A minibinder for a Myxococcota sulfatase-modifying factor enzyme-like protein

The target was a sulfatase-modifying factor enzyme-like domain-containing protein from Myxococcota.

Target sequence: MCTVPPSCREGGPGAGEACGPGRDQPCCASPRVPGGGYDRSNDAAHPAEVSDLRLDRYEVTVGRFRRFVEAYPGSRPAAGAGAHPGLPRSGWDEGWDSRLPANQAALREDLKCKVGLHSWTDDVGENEARPISCVSWFVAFAFCAWDGGRLPTEAEWNYASAGGSEQREYPWGNAFPNATYAVYDAAGSAVVGSRSPRGDGLWGHADLAGNLWEWTLDFEGRYPDPCPDCANLEGGSARVIRGGSWWQPEPEDISTSFRSGWDPADLTDALGVRCARPL

Starting binder sequence: MEKRSFLEIFFEALDIVSRGEYRGLAEEYEGASIEELARLAGEALARQPNGLALFDEGFSRPKEEFESEEDFKEHKRAASKAYKIMRELLR

Folding the sequences together gives this model.
């Protein structure tokens, strides 16, 4: 089993060790999140248990995503890839193959979904350490699977953001947000980790509040109950997104309690991804 | 890039998300609260089969389109409230 994610092998700008506020931290760092019980969205009506996992420290960068694009369509997942180990049928569904871009040129076009705001550039430029945007849920899933990981479940993402049983109001704790902690109410995204360490979660993850909204595995809907490593896989019109983005104007929009949804096929410049990994 | 007032941009977005229901009516809403404007947009979005896509098309605007940073931030506040209203109505 490969221990170095493909997106960071022999890295260039925005991959390898080009992340963080000093541009000198591993972009594929994936700290352990020790599992436990907690209340989803800080609501005691929705208890959950989360197993130990690794969760990537940073949102996927333009530079890391460039590796996926360069390998495309060879980087498309096989059926069953990217499954959560405790959730049978959570892996890639071959029925989703048609939801991926037909070829590399189509993928490149999708990544330029909002002129002036999307982070992708066809050639290496200034945005390599900024988070990749304009990725559908299907493309985000495919990237994480290709990279040796998977999408986090909503429960896993929220657990990391809340500091587990600490039930933090924001990833850094209960201090009221400002630009020291998070990229929100801004004009665009920033390089990943630009607010580290002040904005980091309990286990060192950057930008769990702000920068980009992040895809999770789950369909939006009622919380599954009971929730031992659960995810809502039974359908709906939207997938759960968490964390808020640079766009969000209000502190509550980047809180660990705030839960939203987005059409899995729609592309927006405010939505990206980070991957989860087995231990 | 042509800069426009908060209300001009809001009603361009509303035209998209309401399929023209409020076309030409921007002046009638001069002085309207963010809450009132957000409700108009949120209710219009909730009536559309593809409200999420229309929301992004209409309301995701770069700062450079606005006359001021204050207008840009007010737009984001109004749009955020509209989105929340749409989601609540679709529940």
């Amino acid at each position: 089993m490969c221990t170095v994610p493909p997106s960071c092998r022999e890295g260039g700008p925005g991959a390898g060790e080009a992340c963080g506020p000093g541009r000198d931290q591993p972009c594929c760092a994936s700290p352990r999140v020790p599992g436990g019980g907690y209340d989803r969205s800080n609501d005691a009506a929705h208890p959950a248990e989360v197993s130990d996992l690794r969760l990537d420290r940073y949102e996927v960068t333009v530079g890391r995503f460039r590796r996926f694009v360069e390998a495309y369509p060879g980087s498309r997942p096989a059926a069953g890839a990217g499954a959560h180990p405790g959730l049978p049928r959570s892996g890639w569904d071959e029925g989703w193959d048609s939801r991926l871009p037909a070829n590399q040129a189509a993928l490149r076009e999708d990544l330029k979904c909002k002129v002036g705001l999307h982070s992708w550039t066809d050639d290496v430029g200034e945005n390599e350490a900024r988070p990749i945007s304009c990725v559908s849920w299907f493309v985000a899933f495919a990237f994480c699977a290709w990279d040796g990981g998977r999408l986090p479940t909503e429960a896993e993402w929220n657990y990391a953001s809340a500091g587990g049983s600490e039930q933090r109001e924001y990833p850094w704790g209960n201090a009221f947000p400002n630009a020291t902690y998070a990229v929100y109410d801004a004009a665009g995204s920033a390089v990943v980790g630009s607010r580290s360490p002040r904005g980091d979660g309990l286990w060192g993850h950057a930008d769990l509040a702000g920068n980009l909204w992040e895809w999770t595995l789950d369909f939006e809907g009622r919380y599954p109950d009971p929730c031992p490593d659960c995810a809502n896989l039974e359908g709906g019109s939207a997938r759960v997104i968490r964390g808020g983005s640079w766009w969000q104007p209000e502190p509550e929009d980047i809180s660990t309690s705030f839960r939203s949804g987005w059409d899995p096929a729609d592309l927006t410049d405010a939505l990206g991804v980070r991957c989860a990994r087995p231990l | 890039m042509e800069k426009r007032s908060f209300l001009e941009i809001f009603f361009e977005a509303l035209d998209i998300v309401s399929r023209g229901e409020y076309r030409g009516l921007a002046e009638e809403y001069e002085g309207a609260s963010i809450e009132e404007l957000a409700r108009l947009a949120g209710e219009a979005l909730a009536r559309q089969p593809n409200g999420l896509a229309l929301f992004d098309e209409g309301f995701s605007r770069p700062k450079e389109e606005f006359e001021s940073e204050e207008d840009f931030k007010e737009h984001k506040r109004a749009a955020s409230k509209a989105y929340k209203i749409m989601r609540e109505l679709l529940r």

None of these binders was made or assayed; all structures and effects on binding were predicted.

The first design changed Leu52 to Phe in the binder's third helix and Arg87 to Lys in its fourth. All told, it was predicted to bind more weakly than the reference (the best design so far, here the starting binder). Leu52 had rested against the target's Trp262 and Asp263, and Arg87 had formed a salt bridge with its Glu220. The variant could not be placed reliably, and neither substitution could be singled out.

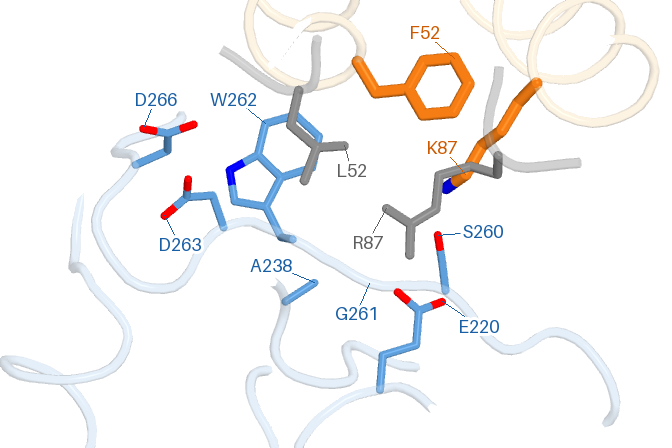
Leu52 to Phe and Arg87 to Lys on the reference pose, with old side chains gray, new ones orange, and target residues, including Glu220, Trp262 and Asp263, blue. Only one of the repeated predictions is pictured each time, with dashes for its possible hydrogen bonds; some don't hold up in repeat predictions, and the text doesn't count them.

With Ala79 to Arg, in the fourth helix, predicted binding went up sharply, and this design became the reference. Both side chains lay against the target's Trp247, but arginine may have covered the indole better, as a long cationic side chain can. Elsewhere, binder Lys76 gained a hydrogen bond to the backbone of target Asp185, while binder Lys73 lost its salt bridge to that residue.

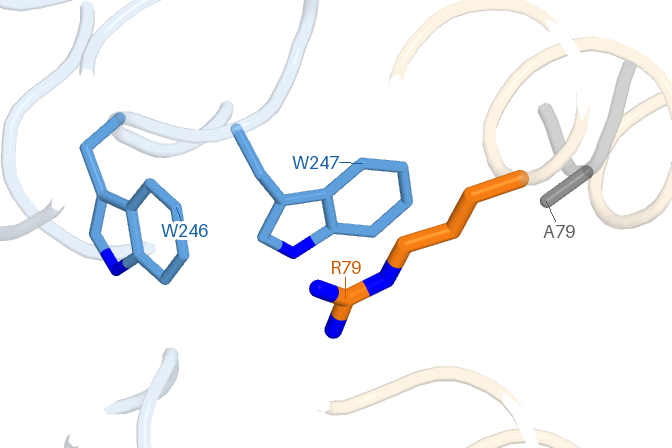
Ala79 to Arg, beside the target's Trp246 and Trp247.

In the computational screen, Pro62 to Val with Arg87 to Ser was predicted to weaken binding greatly, and the reference stood. Pro62, in the loop between the third and fourth helices, had contacted the target's Leu117. No dependable pose emerged. Serine could hardly have preserved the bridge to target Glu220, but losing proline's rigidity may also have mattered.

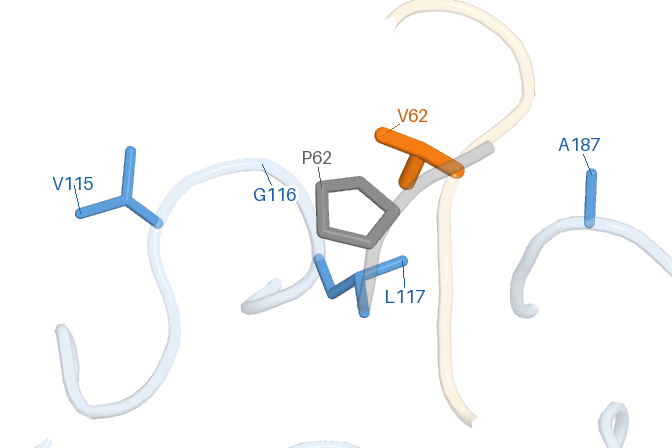
Pro62 to Val, near the target's Val115, Leu117 and Ala187.

The design combining Ala53 to Asp, in the third helix, with Arg91 to Lys, at the C-terminus, was modelled as associating far less readily than the reference and was dropped. Neither original residue had more than grazed the target, yet the pose shifted, separating binder Leu52 from target Trp262 and binder Asp56 from target Thr268. Ala53 had lain beside the target's Asp266, so charge repulsion was one possible contributor.

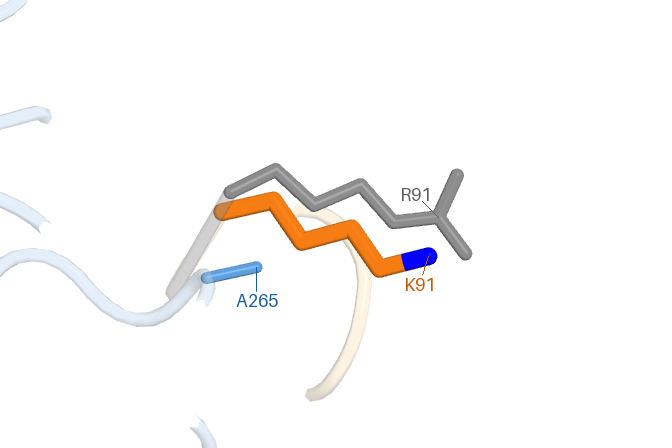
Arg91 to Lys near the target's Ala265, with the earlier binder laid onto the new pose.

Were the binder to take on Ala53 to Ser alone, the calculations indicated, the result would be a large loss of binding, so alanine stayed. The variant had no trustworthy pose, and alanine's glancing contact with target Asp266 did not explain the effect. Serine and aspartate are both more polar than alanine and poorer helix formers, which suggested a role in supporting the binder's own fold.

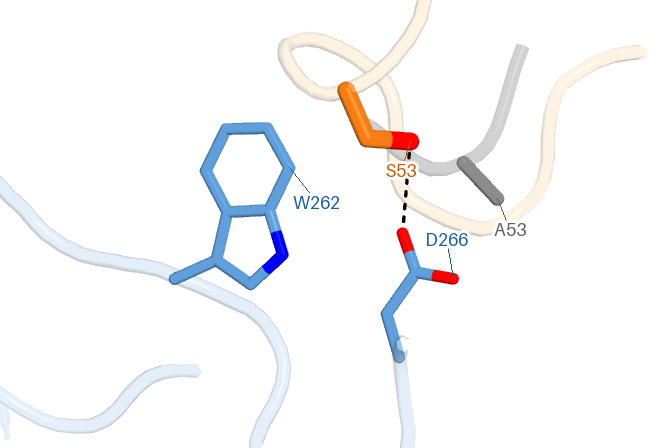
Ala53 to Ser, near the target's Trp262 and Asp266.

The next design paired Pro62 to Tyr with Lys76 to Met, in the fourth helix. All told, it was expected to bind more weakly and was not kept. Tyrosine maintained the contact with target Leu117. Methionine still lay against the target's Asp185 and Trp247, but lacked lysine's salt bridge to Asp185 and hydrogen bonds to the backbone of Asp185 and Ala186. Those losses plausibly outweighed binder Lys73's renewed pairing with target Asp185, although the tyrosine could not be cleared.

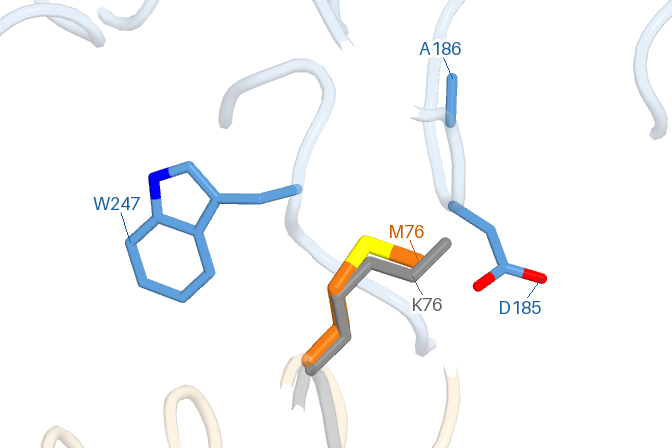
Lys76 to Met, with the target's Asp185, Ala186 and Trp247.

With Leu52 to Gln and Tyr83 to Phe, computed binding went up, and both entered the reference. Gln52 stayed against the target's Trp262 and added a hydrogen bond to its Asp263 backbone. In the fourth helix, Phe83 gave up tyrosine's hydrogen bond to target Ser260 and nestled among the target's Trp213, Trp247, Ser260 and Trp262, a largely aromatic setting suited to a nonpolar ring. Binder Arg87 also gained a hydrogen bond to the backbone of target Gly261. The credit could not be divided between the substitutions.

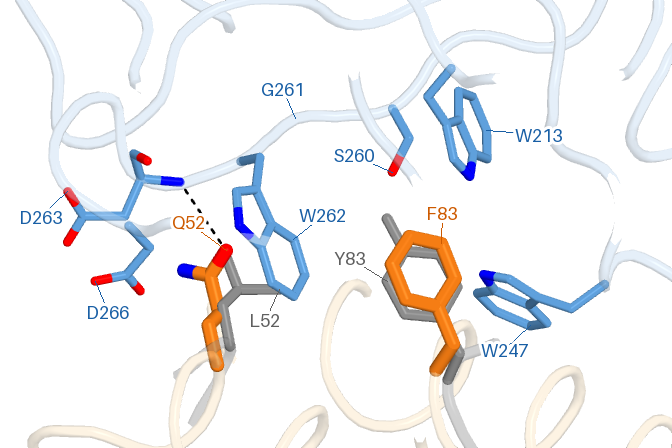
Tyr83 to Phe and Leu52 to Gln, with the target's Trp213, Trp247, Ser260, Trp262 and Asp263.

In the screen, Ser60 to Met with Phe83 to Gln was predicted to weaken binding severely, leaving the reference unchanged. Ser60, in the binder's loop, had hydrogen-bonded to target Asp269 and, through its own backbone, to target Lys114. No reliable complex was obtained. Removing the small hydroxyl side chain, putting an amide among the tryptophans, or both could have been responsible.

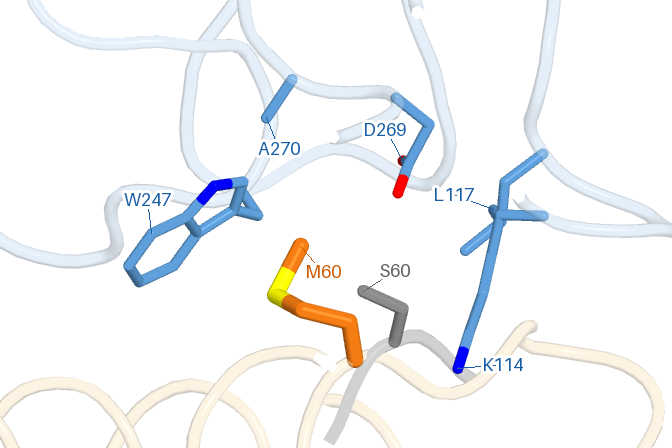
Ser60 to Met, near the target's Lys114, Leu117 and Asp269.

The design carrying Ser60 to Phe alone was modelled as associating less readily than the reference and was set aside. The ring reached the target's Trp246 and Trp247, but the hydrogen bonds to its Lys114 and Asp269 disappeared, and binder Phe72 lost contact with target Ala187. New aromatic packing apparently did not repay the loss of the loop's polar anchoring.

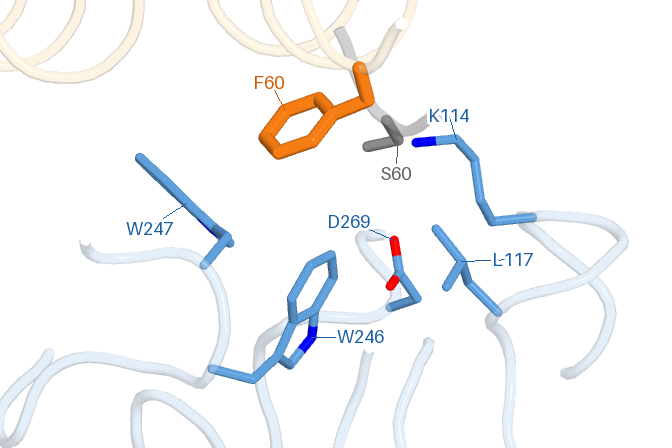
Ser60 to Phe, with the target's Lys114, Trp246, Trp247 and Asp269.

Had the binder adopted Asp56 to Trp, in the third helix, with Lys76 to Met, the expected result would have been a large loss of binding. Neither was retained. Tryptophan spread across the target's Trp247, Trp262, Thr268 and Ala270 but forfeited aspartate's hydrogen bond to Thr268. Met76 again lacked lysine's polar bonds, and binder Arg91 lost a salt bridge to target Glu220. Both designs containing Met76 had fared worse, though neither isolated it.

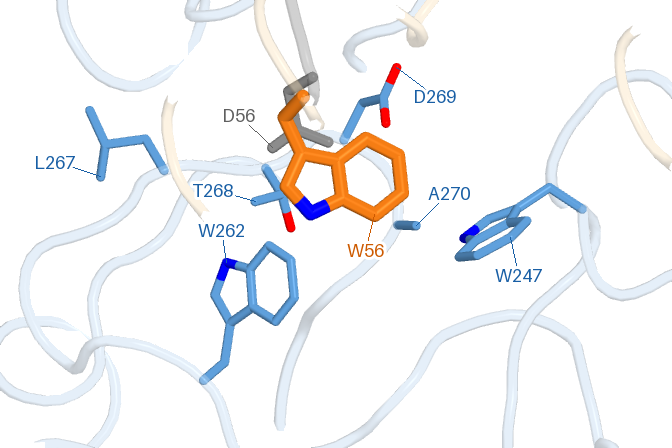
Asp56 to Trp, with the target's Trp247, Trp262, Thr268 and Ala270.

Another design changed Arg77 to Glu in the fourth helix. All told, it was predicted to bind far more weakly, and arginine remained. Arg77 had only brushed the target's Pro249 in the reference, and the variant had no clear pose, so the contacts explained little. In the starting complex, however, Arg77 had paired with target Glu250, suggesting that a carboxylate here would be repelled.

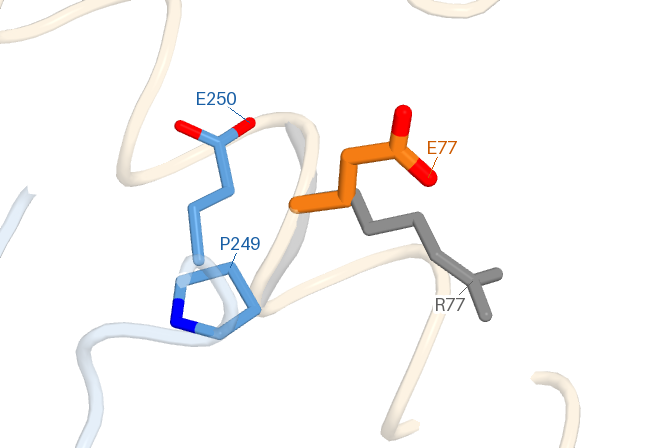
Arg77 to Glu on the reference pose, beside the target's Pro249 and Glu250.

With Asp56 to Asn, predicted binding rose, giving a new reference. The aspartate had hydrogen-bonded to the target's Thr268 while sitting close to the like charge of its Asp269. Asparagine kept the Thr268 contacts and added hydrogen bonds to the target backbone at Cys113 and Asp269. The amide probably helped by relieving repulsion and supplying a donor with almost no change in size.

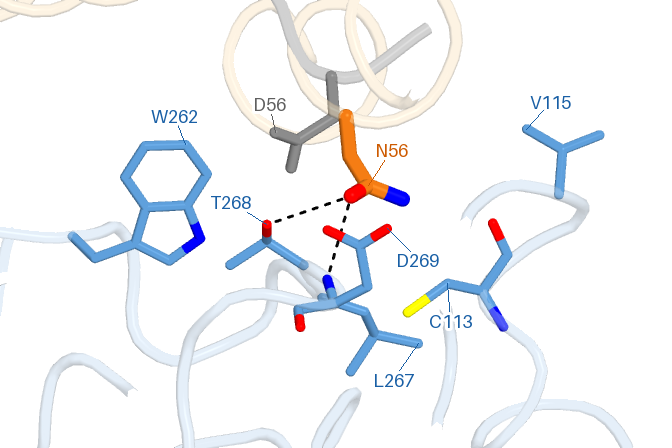
Asp56 to Asn, with the target's Cys113, Thr268 and Asp269.

In the screen, Glu57 to Gln, in the third helix, with Arg79 to Ile was predicted to weaken binding, and neither was carried forward. Gln57 gained a backbone hydrogen bond to target Lys114, but binder Arg61 now sat near that lysine's like charge. Ile79 still touched the target's Trp247 but lacked the salt bridge to its Asp269 that Arg79 made in the current reference. Either electrostatic change might have contributed.

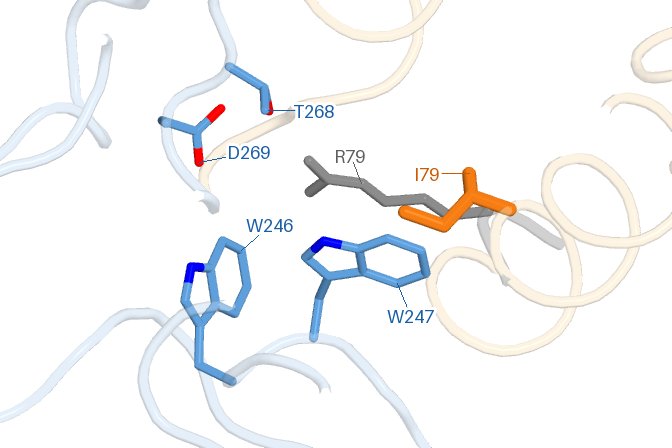
Arg79 to Ile, near the target's Trp247 and Asp269.

The Asn56 to Arg design was computed to associate far less readily than the reference, which was retained. With no credible pose, nothing could be seen to replace asparagine's hydrogen bonds to the target's Cys113, Thr268 and Asp269. A positive charge near Asp269 was evidently not enough. Together with the earlier tryptophan design, this suggested a site suited to a compact polar side chain.

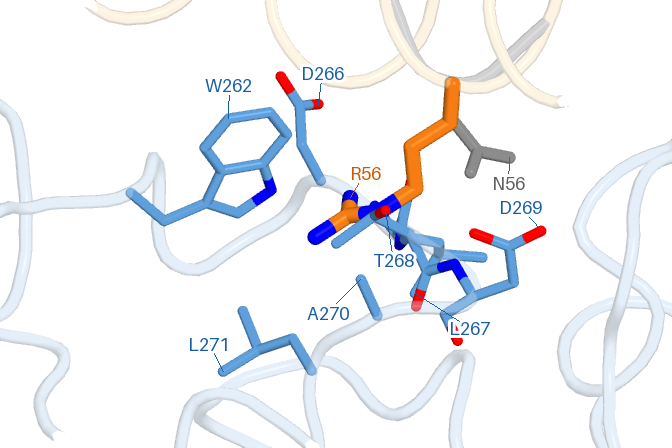
Asn56 to Arg on the reference pose, near the target's Trp262, Thr268 and Asp269.

Were the binder to take on Phe55 to Glu, in the third helix, the model indicated, the result would be a steep loss of binding, so phenylalanine stayed. Its ring had leaned on the target's Trp247 and Trp262. The variant could not be positioned with confidence, but glutamate presumably removed that packing and brought a negative charge into a nonpolar patch.

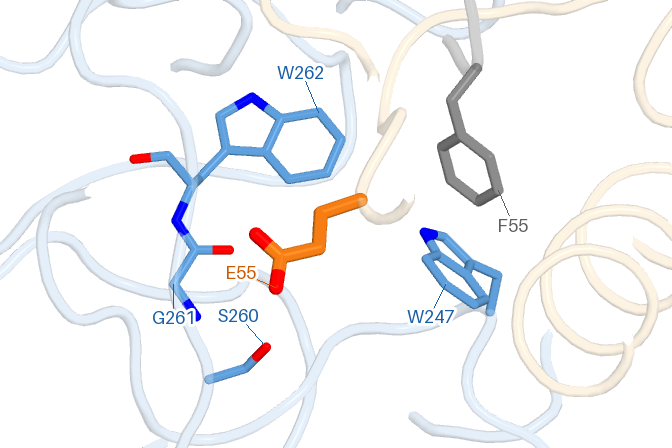
Phe55 to Glu on the reference pose, near the target's Trp247 and Trp262.

The best design overall carried Leu52 to Gln, Asp56 to Asn, Ala79 to Arg and Tyr83 to Phe. It had a confidently modelled interface and was predicted to bind far better than the starting binder.

Final binder sequence: MEKRSFLEIFFEALDIVSRGEYRGLAEEYEGASIEELARLAGEALARQPNGQALFNEGFSRPKEEFESEEDFKEHKRARSKAFKIMRELLR

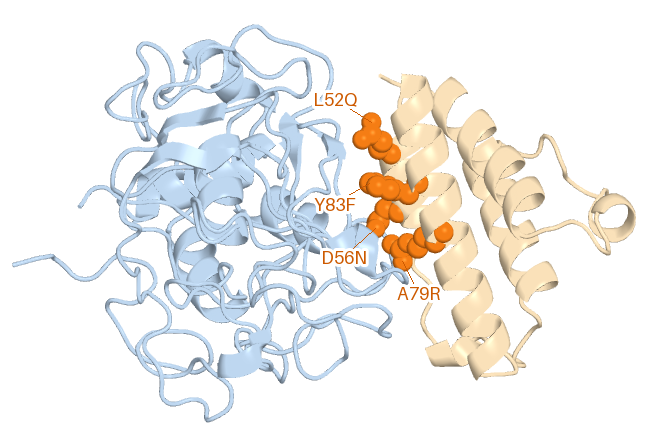
The whole final complex, with the target pale blue, the binder pale orange and side chains that differ from the start as orange spheres.

The predictions favored a binder with an aromatic center and a polar, largely cationic rim. At the center, binder Phe55 and Phe83 met the target's Trp247 and Trp262, with Phe83 also reaching Trp213. Binder Gln52 added a hydrogen bond to the target backbone, although its benefit was seen only together with Phe83. The clearest individual preferences were for arginine at binder position 79, against the target's Trp247 and Asp269, and for a compact neutral amide at position 56. Around them, the favored binder kept a small hydrogen-bonding Ser60, with Lys76 facing target Asp185, Lys84 facing target Glu252 and Asp253, and Arg87 and Arg91 facing target Glu220, though none of these rim salt bridges was tested alone.

The predictions disfavored glutamate at binder positions 55 and 77, polar replacements for Ala53, and bulky side chains at 56 and 60. Designs that traded hydrogen bonds at those last two positions for more nonpolar contact were expected to bind more weakly.